Researcher: The target is nitroreductase: MPAPRWVAKANKISLNRFTKYVAPWAPGWAVVVHRGRKSGRTFRTPLWAFHRRNGFVIALTYGTSSDWVKNVLAAGGCELETRRRRYQLGDPVVFRDEDATDMPAFIRFMLRRVLKAPEFLKLDVVRELAPAG

The starting minibinder is: NREELMKEAGKLMYEAIAEIKNNPEPNIDEVEKKADEMIKIAQENPDDDELRVGIAVLLMGVHIVLQKKVDEALSQ

Here is the predicted structure of the unmutated complex.
């Protein structure tokens, strides 16, 4: 069953432009690996995550009601993949910061002015994992 | 010169984001064109790592907005 044309094109750009050209250079590019609460399936959600103290702070660009946030909260954690490293994260805490103070200047601008997304998820690093492949 | 190139890349980002947000069925070919122009700016200045990082951040913004639109179209 084919996807709608514009959706298929959007997925192609994501695979061929953003992953290929952006991931090596973009600070904070990360993928959260989480499991669906009902399906048990594994999902991968790309987002901005920055290492802070002994954990990561993740920008909630879709807000706190998104399925991936609910999955992470229900599981008490997630895996995070960034710059070819993998981490087991735990102790998730949602918080609001209108000034995005944990983010670098370019990301702060994006969150405050473009995306208007003032909510964040803090997680602690439990352990670094072996590479998946 | 970096400041001017970042302004150009930012304009391209805003144009791509506007296409995604303002249309129920975005013209993905236009989004791709804008992204390619942003990439070209970075590729034409390979010795300027700060420019390349800055443009990558702007492209992440476009990517996140696009993925959010796709997710909304396909359901939660």
């Amino acid at each position: 069953m084919p996807a709608p044309r514009w959706v298929a094109k959007a997925n192609k750009i994501s695979l061929n432009r953003f992953t290929k050209y952006v991931a090596p250079w973009a600070p904070g590019w990360a993928v959260v690996v989480h499991r669906g609460r009902k399906s048990g399936r594994t999902f991968r959600t790309p987002l901005w995550a920055f290492h802070r103290r002994n954990g990561f702070v993740i920008a909630l660009t879709y807000g706190t009601s998104s399925d991936w946030v609910k999955n992470v909260l229900a599981a008490g954690g997630c895996e995070l993949e960034t710059r070819r490293r993998r981490y087991q994260l735990g102790d998730p805490v949602v918080f609001r910061d209108e000034d995005a103070t944990d983010m670098p200047a370019f990301i702060r601008f994006m969150l405050r002015r473009v995306l208007k997304a003032p909510e964040f998820l803090k997680l602690d690093v439990v352990r670094e994992l072996a590479p998946a492949g | 010169n970096r400041e001017e190139l970042m302004k150009e890349a930012g304009k391209l980002m805003y144009e791509a984001i506007a296409e995604i947000k303002n249309n129920p069925e975005p013209n993905i070919d236009e989004v791709e064109k804008k992204a390619d122009e942003m990439i070209k700016i970075a590729q034409e200045n390979p010795d300027d790592d700060e420019l390349r990082v800055g443009i990558a951040v702007l492209l992440m913004g476009v990517h996140i907005v696009l993925q959010k639109k796709v997710d909304e179209a396909l359901s939660q």

Modeller: Every structure and binding outcome here comes from prediction, not measurement.

Researcher: The first trial is Ile17His/Arg52Pro. Binder Ile17, in helix 1, grazes target Val114, and Arg52, in helix 3, rests on target Trp25. Good idea or bad idea for binding?

Modeller: Bad idea; predicted binding drops. No reliable bound arrangement emerges. Proline may disturb helix 3 while removing a long side chain from the tryptophan, though the histidine could also contribute.

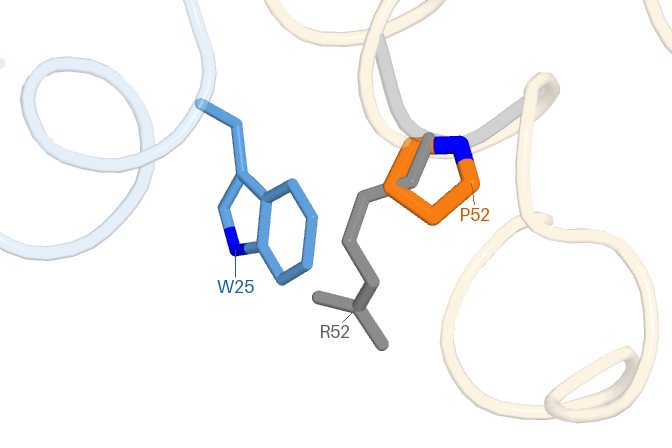
Arg52Pro by target Trp25, with the variant laid onto the earlier pose, the old side chain gray, the new one orange and target residues blue. Throughout, dashed lines are the polar contacts of just the one model drawn; some don't hold up in repeat predictions, and the text doesn't count them.

Researcher: Binder Tyr14 lies against target Val114, and Asp36, in helix 2, forms a salt bridge with target Arg17. Is Tyr14Leu/Asp36Gln likely to strengthen binding?

Modeller: No, it is predicted to be about neutral, so the starting design stays. The leucine finds no lasting contact and the glutamine only brushes Arg17, suggesting that neither original contact is essential here.

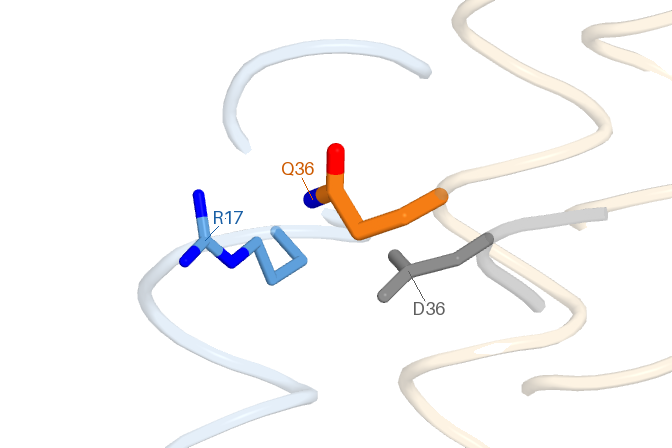
Asp36Gln beside target Arg17.

Researcher: In what direction, if any, would Asp36Pro/Ile39Met move binding? These helix 2 residues meet target Arg17 and Tyr21, respectively.

Modeller: Downward, in the prediction, and the binder's placement becomes uncertain. Since losing the charge is tolerated in the glutamine variant, proline breaking the helix is a likelier cause, with the methionine's share unknown.

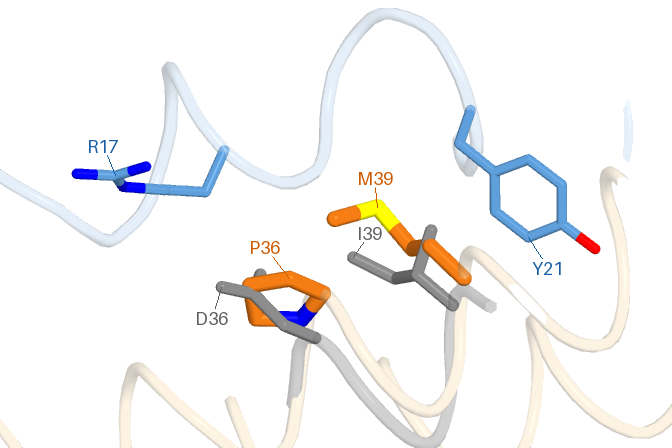
Ile39Met and Asp36Pro with target Arg17 and Tyr21.

Researcher: Explain what Arg52Tyr/His63Ile does to binding. Binder Arg52 touches target Trp25, while His63, further along helix 3, hydrogen-bonds to target Ser14 and sits against Phe18 and Trp29.

Modeller: It impairs modelled binding, leaving no trustworthy pose. Isoleucine cannot hydrogen-bond to the serine through its side chain, which may matter, but the two mutations cannot be separated.

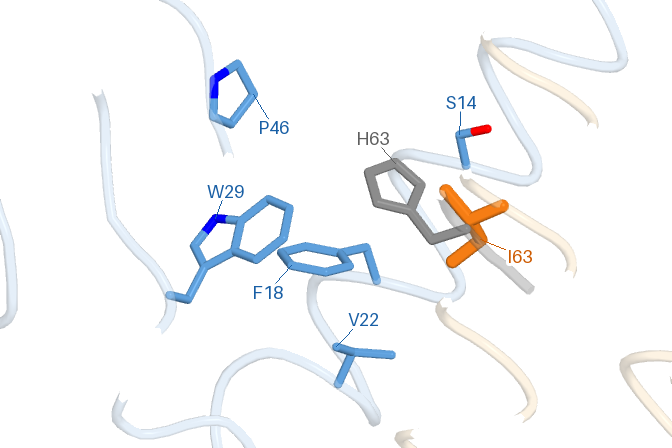
His63Ile among target Ser14, Phe18 and Trp29.

Researcher: Binder Met60 nestles among target Val22, Trp29 and Trp48, and binder Leu66 covers target Ala10. Does Met60Phe/Leu66Gln bind less or more avidly than the running best?

Modeller: Less avidly, by prediction, with no dependable complex. A rigid ring may fit poorly where methionine can bend, and glutamine puts a polar group at a nonpolar contact.

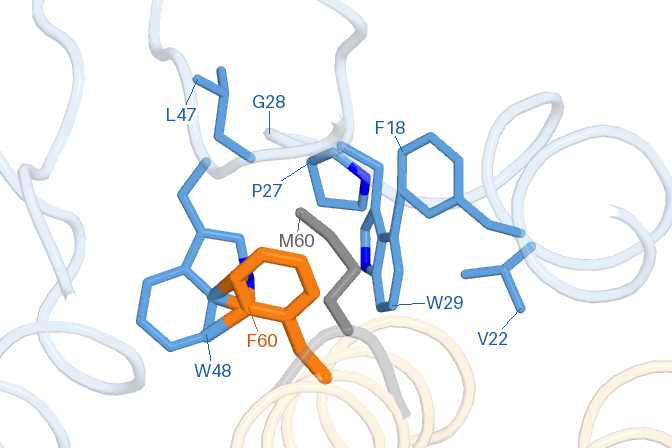
Met60Phe among target Val22, Trp29 and Trp48.

Researcher: Ile28Phe/Leu59Val: good or bad for binding? Ile28, in helix 2, touches target Trp6, Lys9, Ala10 and Ile13, and Leu59, in helix 3, meets target Phe18.

Modeller: Bad; computed binding falls, and the docking is unresolved. Phenylalanine might crowd the target helix, while valine might be too short to reach Phe18.

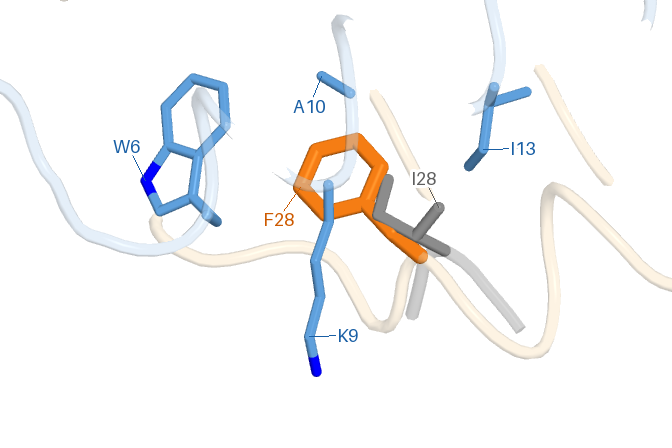
Ile28Phe against target Trp6, Lys9, Ala10 and Ile13.

Researcher: Is Gln43Met/Lys68Arg likely to strengthen binding? Gln43, in helix 2, has no stable target partner. Lys68, in helix 3, leans on target Tyr62 and makes a backbone hydrogen bond with it.

Modeller: Yes, the predicted gain is large, and this becomes the running best. The arginine hydrogen-bonds to the backbone of target Thr61 and Leu115 and lies against Tyr62 and Leu115. Its branched tip plausibly ties two stretches of the target together. The methionine merely skims target Tyr21, though this trial cannot exclude a contribution from it.

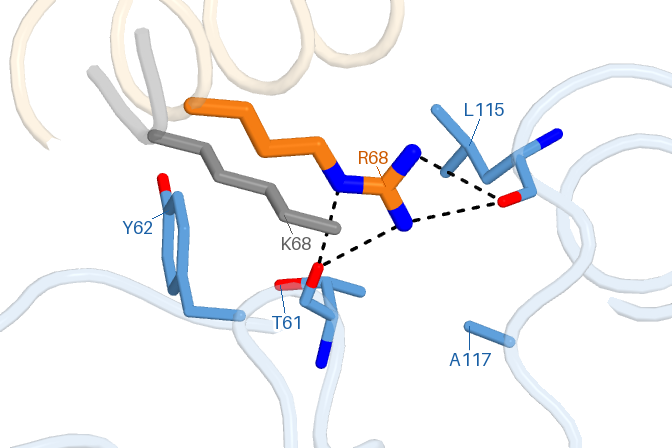
Lys68Arg with target Thr61, Tyr62, Leu115 and Ala117.

Researcher: Which way, if any, would Glu32Lys/Gly61Ala move binding? Glu32, in helix 2, touches target Ile13 and forms a salt bridge with Arg17. Gly61, in helix 3, just reaches target Met110 and Leu115.

Modeller: Sharply downward, as modelled, with no convincing placement. Lysine probably repels Arg17, and alanine's added methyl may crowd a close approach.

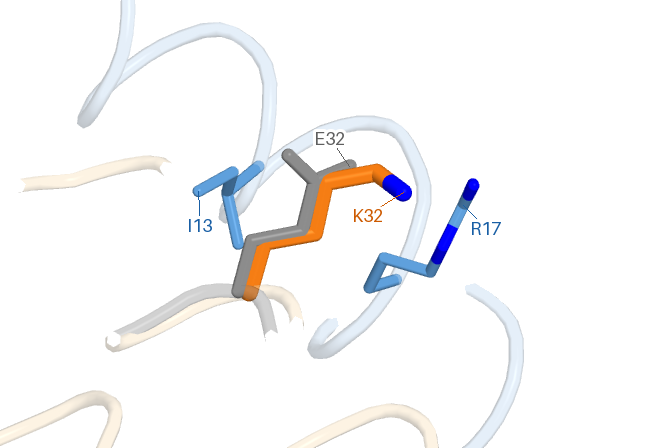
Glu32Lys beside target Ile13 and Arg17.

Researcher: Explain what Asn27Asp/Met43Gln does. Binder Asn27, in the loop before helix 2, has no persistent target contact, and Met43 only grazes target Tyr21.

Modeller: It enhances predicted binding, and both mutations carry forward. Neither new residue holds a target contact, so the contacts do not explain the gain. With glutamine restored at 43, binder Arg68 looks the likelier source of the earlier improvement.

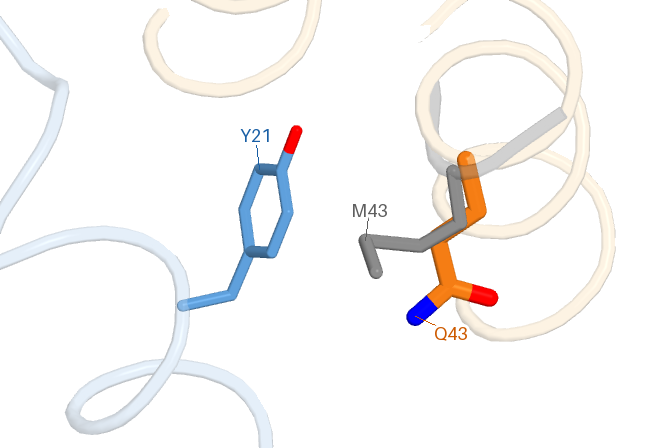
Met43Gln near target Tyr21.

Researcher: Binder Glu32 and Asp36 both pair with target Arg17, and Glu32 also touches target Ile13. Does Glu32Gln/Asp36Trp bind less or more avidly than the running best?

Modeller: Less avidly, the prediction says. Both new side chains reach target Phe18, and the glutamine keeps Ile13, but both salt bridges vanish. Added packing apparently cannot make up for leaving Arg17 without these acids.

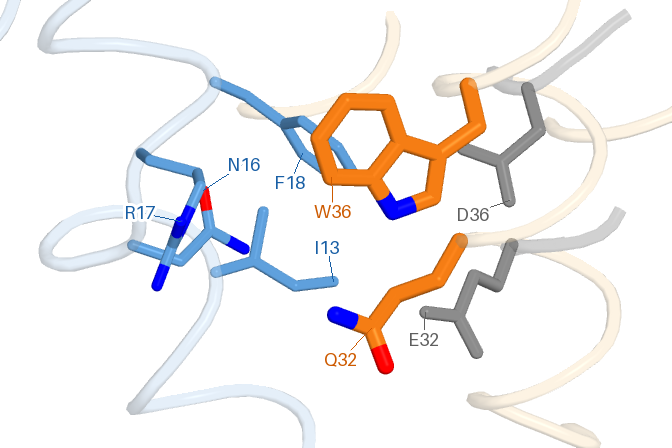
Glu32Gln and Asp36Trp with target Ile13, Arg17 and Phe18.

Researcher: Val57Thr/Asp71Ile, both in helix 3: good idea or bad? Val57 contacts target Pro27, Trp48, Phe106, Ile107 and Met110, while Asp71 hardly reaches target Tyr62.

Modeller: Good idea; predicted affinity rises, making this the running best. The threonine keeps only Phe106, the isoleucine settles onto Tyr62, and binder Gln67 gains a hydrogen bond to target Asn11. A nonpolar side chain plausibly suits the tyrosine ring better than a carboxylate, but neither mutation is tested alone.

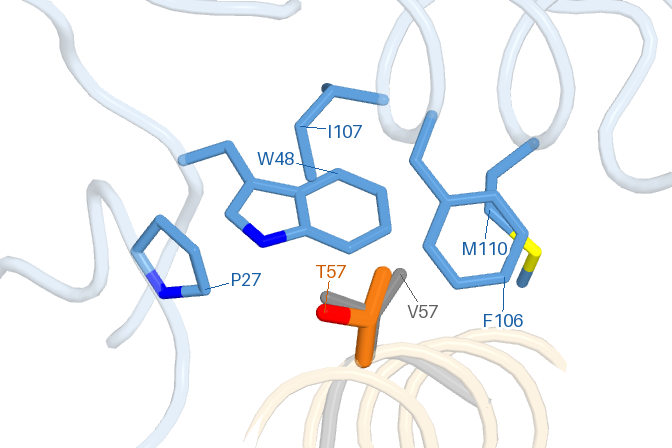
Val57Thr with target Pro27, Trp48, Phe106, Ile107 and Met110.

Researcher: Is Glu32Lys/Asp36Ser likely to strengthen binding? Both binder acids still bridge to target Arg17, with Glu32 also against target Ile13.

Modeller: No, it is expected to weaken it. The lysine only brushes target Ser14, the serine has no steady partner, and binder His63 and Gln67 lose their hydrogen bonds to Ser14. Removing both acids may loosen the neighbouring contacts too.

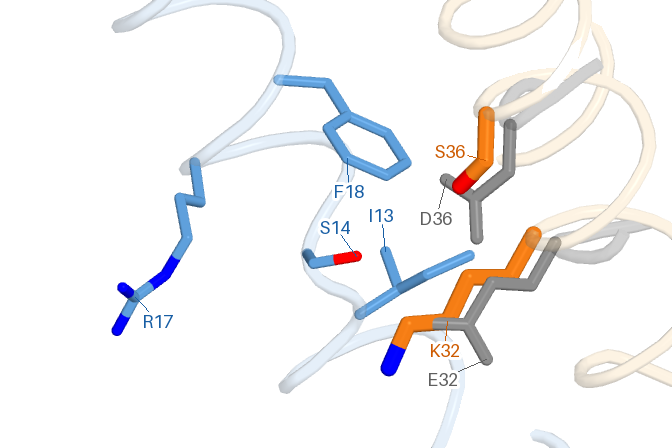
Glu32Lys and Asp36Ser near target Ile13, Ser14 and Arg17.

Researcher: In what direction would Asp29Glu/Arg68Glu move binding? Binder Asp29 forms a salt bridge with target Lys9, and Arg68 engages target Thr61, Tyr62 and Leu115.

Modeller: Steeply downward, by prediction. Binder Glu29 scarcely meets Lys9. Binder Glu68 stays on Tyr62 and hydrogen-bonds to the target's Thr61 and Trp68, but loses Leu115. A carboxylate cannot donate hydrogen bonds to backbone carbonyls as arginine can, which probably compounds the lost salt bridge.

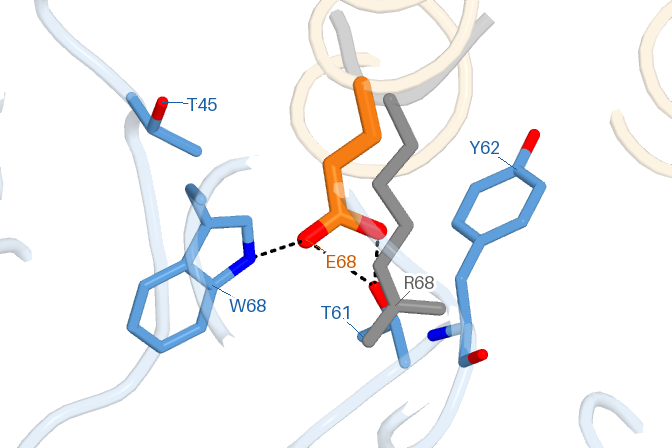
Arg68Glu with target Thr45, Thr61, Tyr62 and Trp68, the old binder laid onto the new pose.

Researcher: Explain what Ala35Val/Ile64Trp does. Ala35, in helix 2, sits on target Phe18, and Ile64, in helix 3, fits among target Trp48, Thr61, Tyr62 and Leu115.

Modeller: It greatly impairs computed binding. The valine adds target Arg17, and the tryptophan trades Tyr62 for target Ile107, Met110 and Leu111. Contacts along binder helix 1 also rearrange, so the extra bulk may push the binder out of its fit despite touching more of the target.

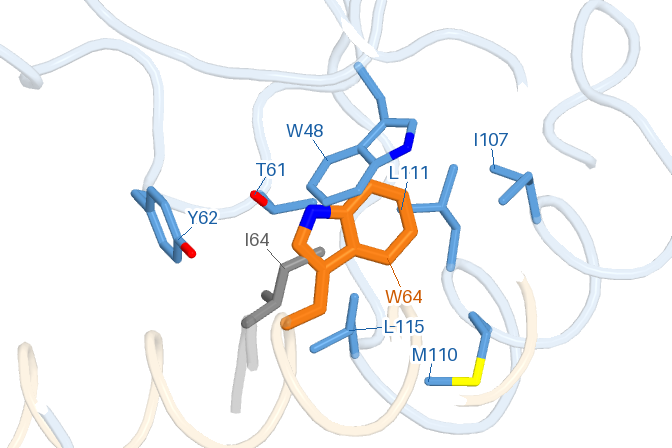
Ile64Trp among target Trp48, Tyr62, Ile107, Met110 and Leu115.

Researcher: Applied to the present running best, does Glu32Lys/Gly61Ala bind less or more avidly? Binder Glu32 meets target Ile13 and Arg17, and Gly61 lightly touches target Met110 and Leu115.

Modeller: Less avidly, as modelled. The lysine keeps Ile13 but puts its positive charge close to Arg17, supporting repulsion as a cause. The alanine only skims target Met110, Val114 and Leu115.

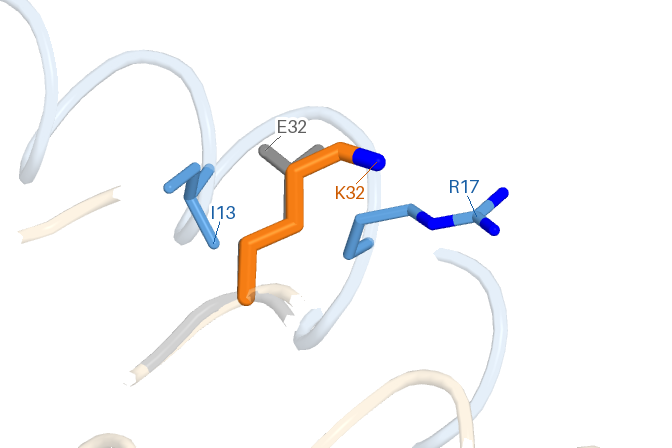
Glu32Lys with target Ile13 and Arg17.

Researcher: Glu32Lys/Leu58Ile: good or bad for binding? Binder Glu32 pairs with target Arg17, and Leu58, in helix 3, rests on target Phe106.

Modeller: Bad; predicted binding drops. The isoleucine retains Phe106, while the lysine lies against target Ile13 and Arg17. Every variant carrying this lysine loses ground, which points toward the charge clash.

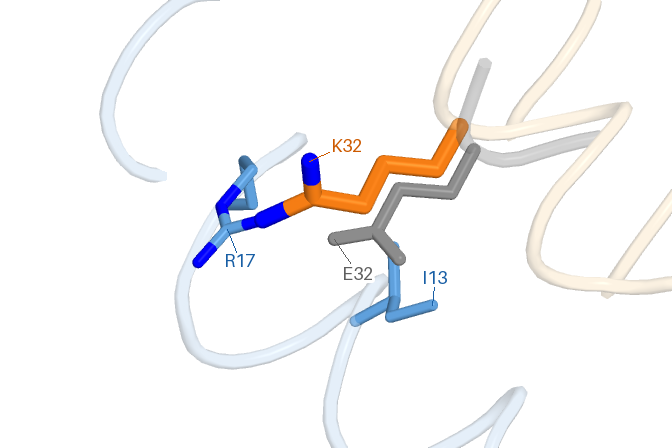
Glu32Lys next to target Ile13 and Arg17.

Researcher: Is Thr57Ala/His63Ala likely to strengthen binding? Binder Thr57 touches target Phe106, and His63 hydrogen-bonds to target Ser14 while contacting Phe18.

Modeller: No, it is predicted to weaken it severely, and no credible pose remains. Alanines probably leave gaps and forfeit the hydrogen bond. Both replacements of binder His63 fare poorly, though each comes with another mutation.

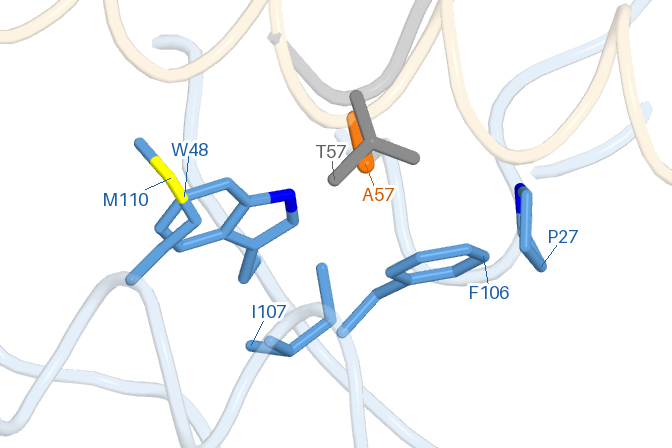
Thr57Ala with target Pro27, Trp48 and Phe106.

Researcher: Which way would Met60Tyr/Arg68Ile move binding? Binder Met60 lies among target Val22, Trp29, Leu47 and Trp48, and Arg68 bonds to the backbone of target Thr61 and Leu115.

Modeller: Far downward, in the prediction. The tyrosine keeps those neighbours, adds target Pro46 and hydrogen-bonds to the backbone of target Ala30 and Leu47. The isoleucine touches target Thr45 and Tyr62 without the arginine's hydrogen bonds. That loss may outweigh the new bonds, or the ring may strain the pocket.

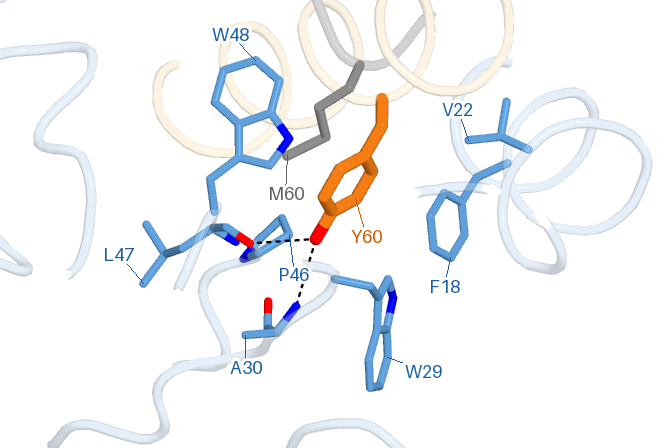
Met60Tyr among target Trp29, Ala30, Pro46, Leu47 and Trp48.

Researcher: Explain what Asp36Glu/Met60Lys does. Binder Asp36 pairs with target Arg17, and binder Met60 occupies that same nonpolar pocket.

Modeller: It impairs modelled binding. The glutamate preserves the salt bridge, the lysine touches target Val22, Trp29 and Trp48, and binder Gln67 loses its bond to target Asn11. Placing a charge in nonpolar surroundings is the likelier cost.

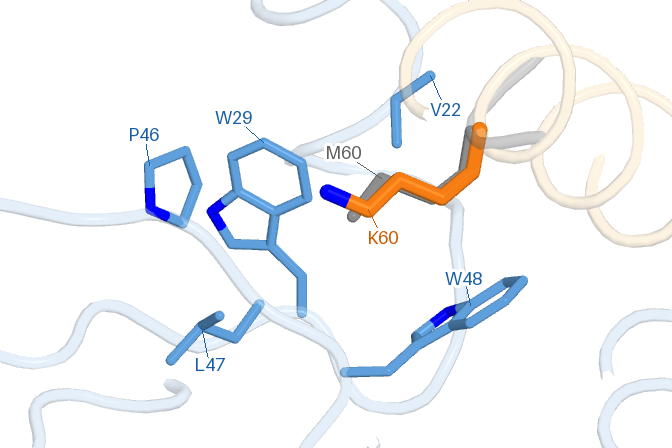
Met60Lys among target Val22, Trp29, Leu47 and Trp48.

Researcher: Which design is best overall?

Modeller: The one carrying Asn27Asp/Val57Thr/Lys68Arg/Asp71Ile, predicted to bind far better than the start: NREELMKEAGKLMYEAIAEIKNNPEPDIDEVEKKADEMIKIAQENPDDDELRVGIATLLMGVHIVLQRKVIEALSQ

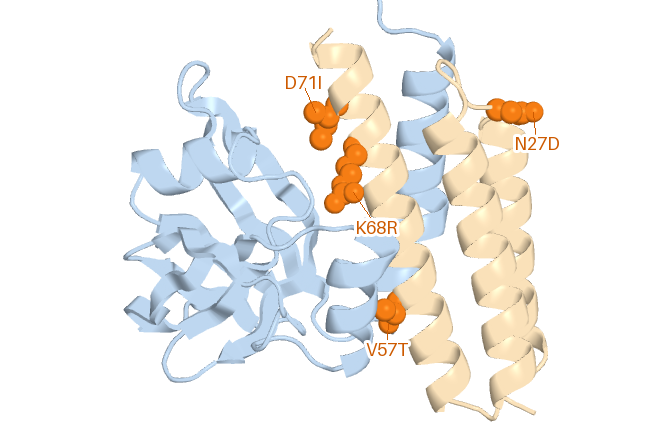
The final complex, with the target pale blue, the binder pale orange and side chains that differ from the start as orange spheres.

Researcher: What does this target want from a binder?

Modeller: The predictions favor an interface centred on binder helix 3, though paired mutations make each preference an inference. Arginine at 68 links the backbone of target Thr61 and Leu115. Flexible, nonpolar methionine at 60 fits beside target Trp29 and Trp48, histidine at 63 bonds to target Ser14, and isoleucines at 64 and 71 meet target Tyr62, the latter arriving with threonine at 57.

On helix 2, they favor isoleucine at 28 against target Trp6 and Ile13, and an acid facing target Arg17, especially at 32. They disfavor lysine at binder positions 32 or 60, aromatic bulk at 28, 60 or 64, prolines in these helices, and giving up the hydrogen bonds at 63 or 68.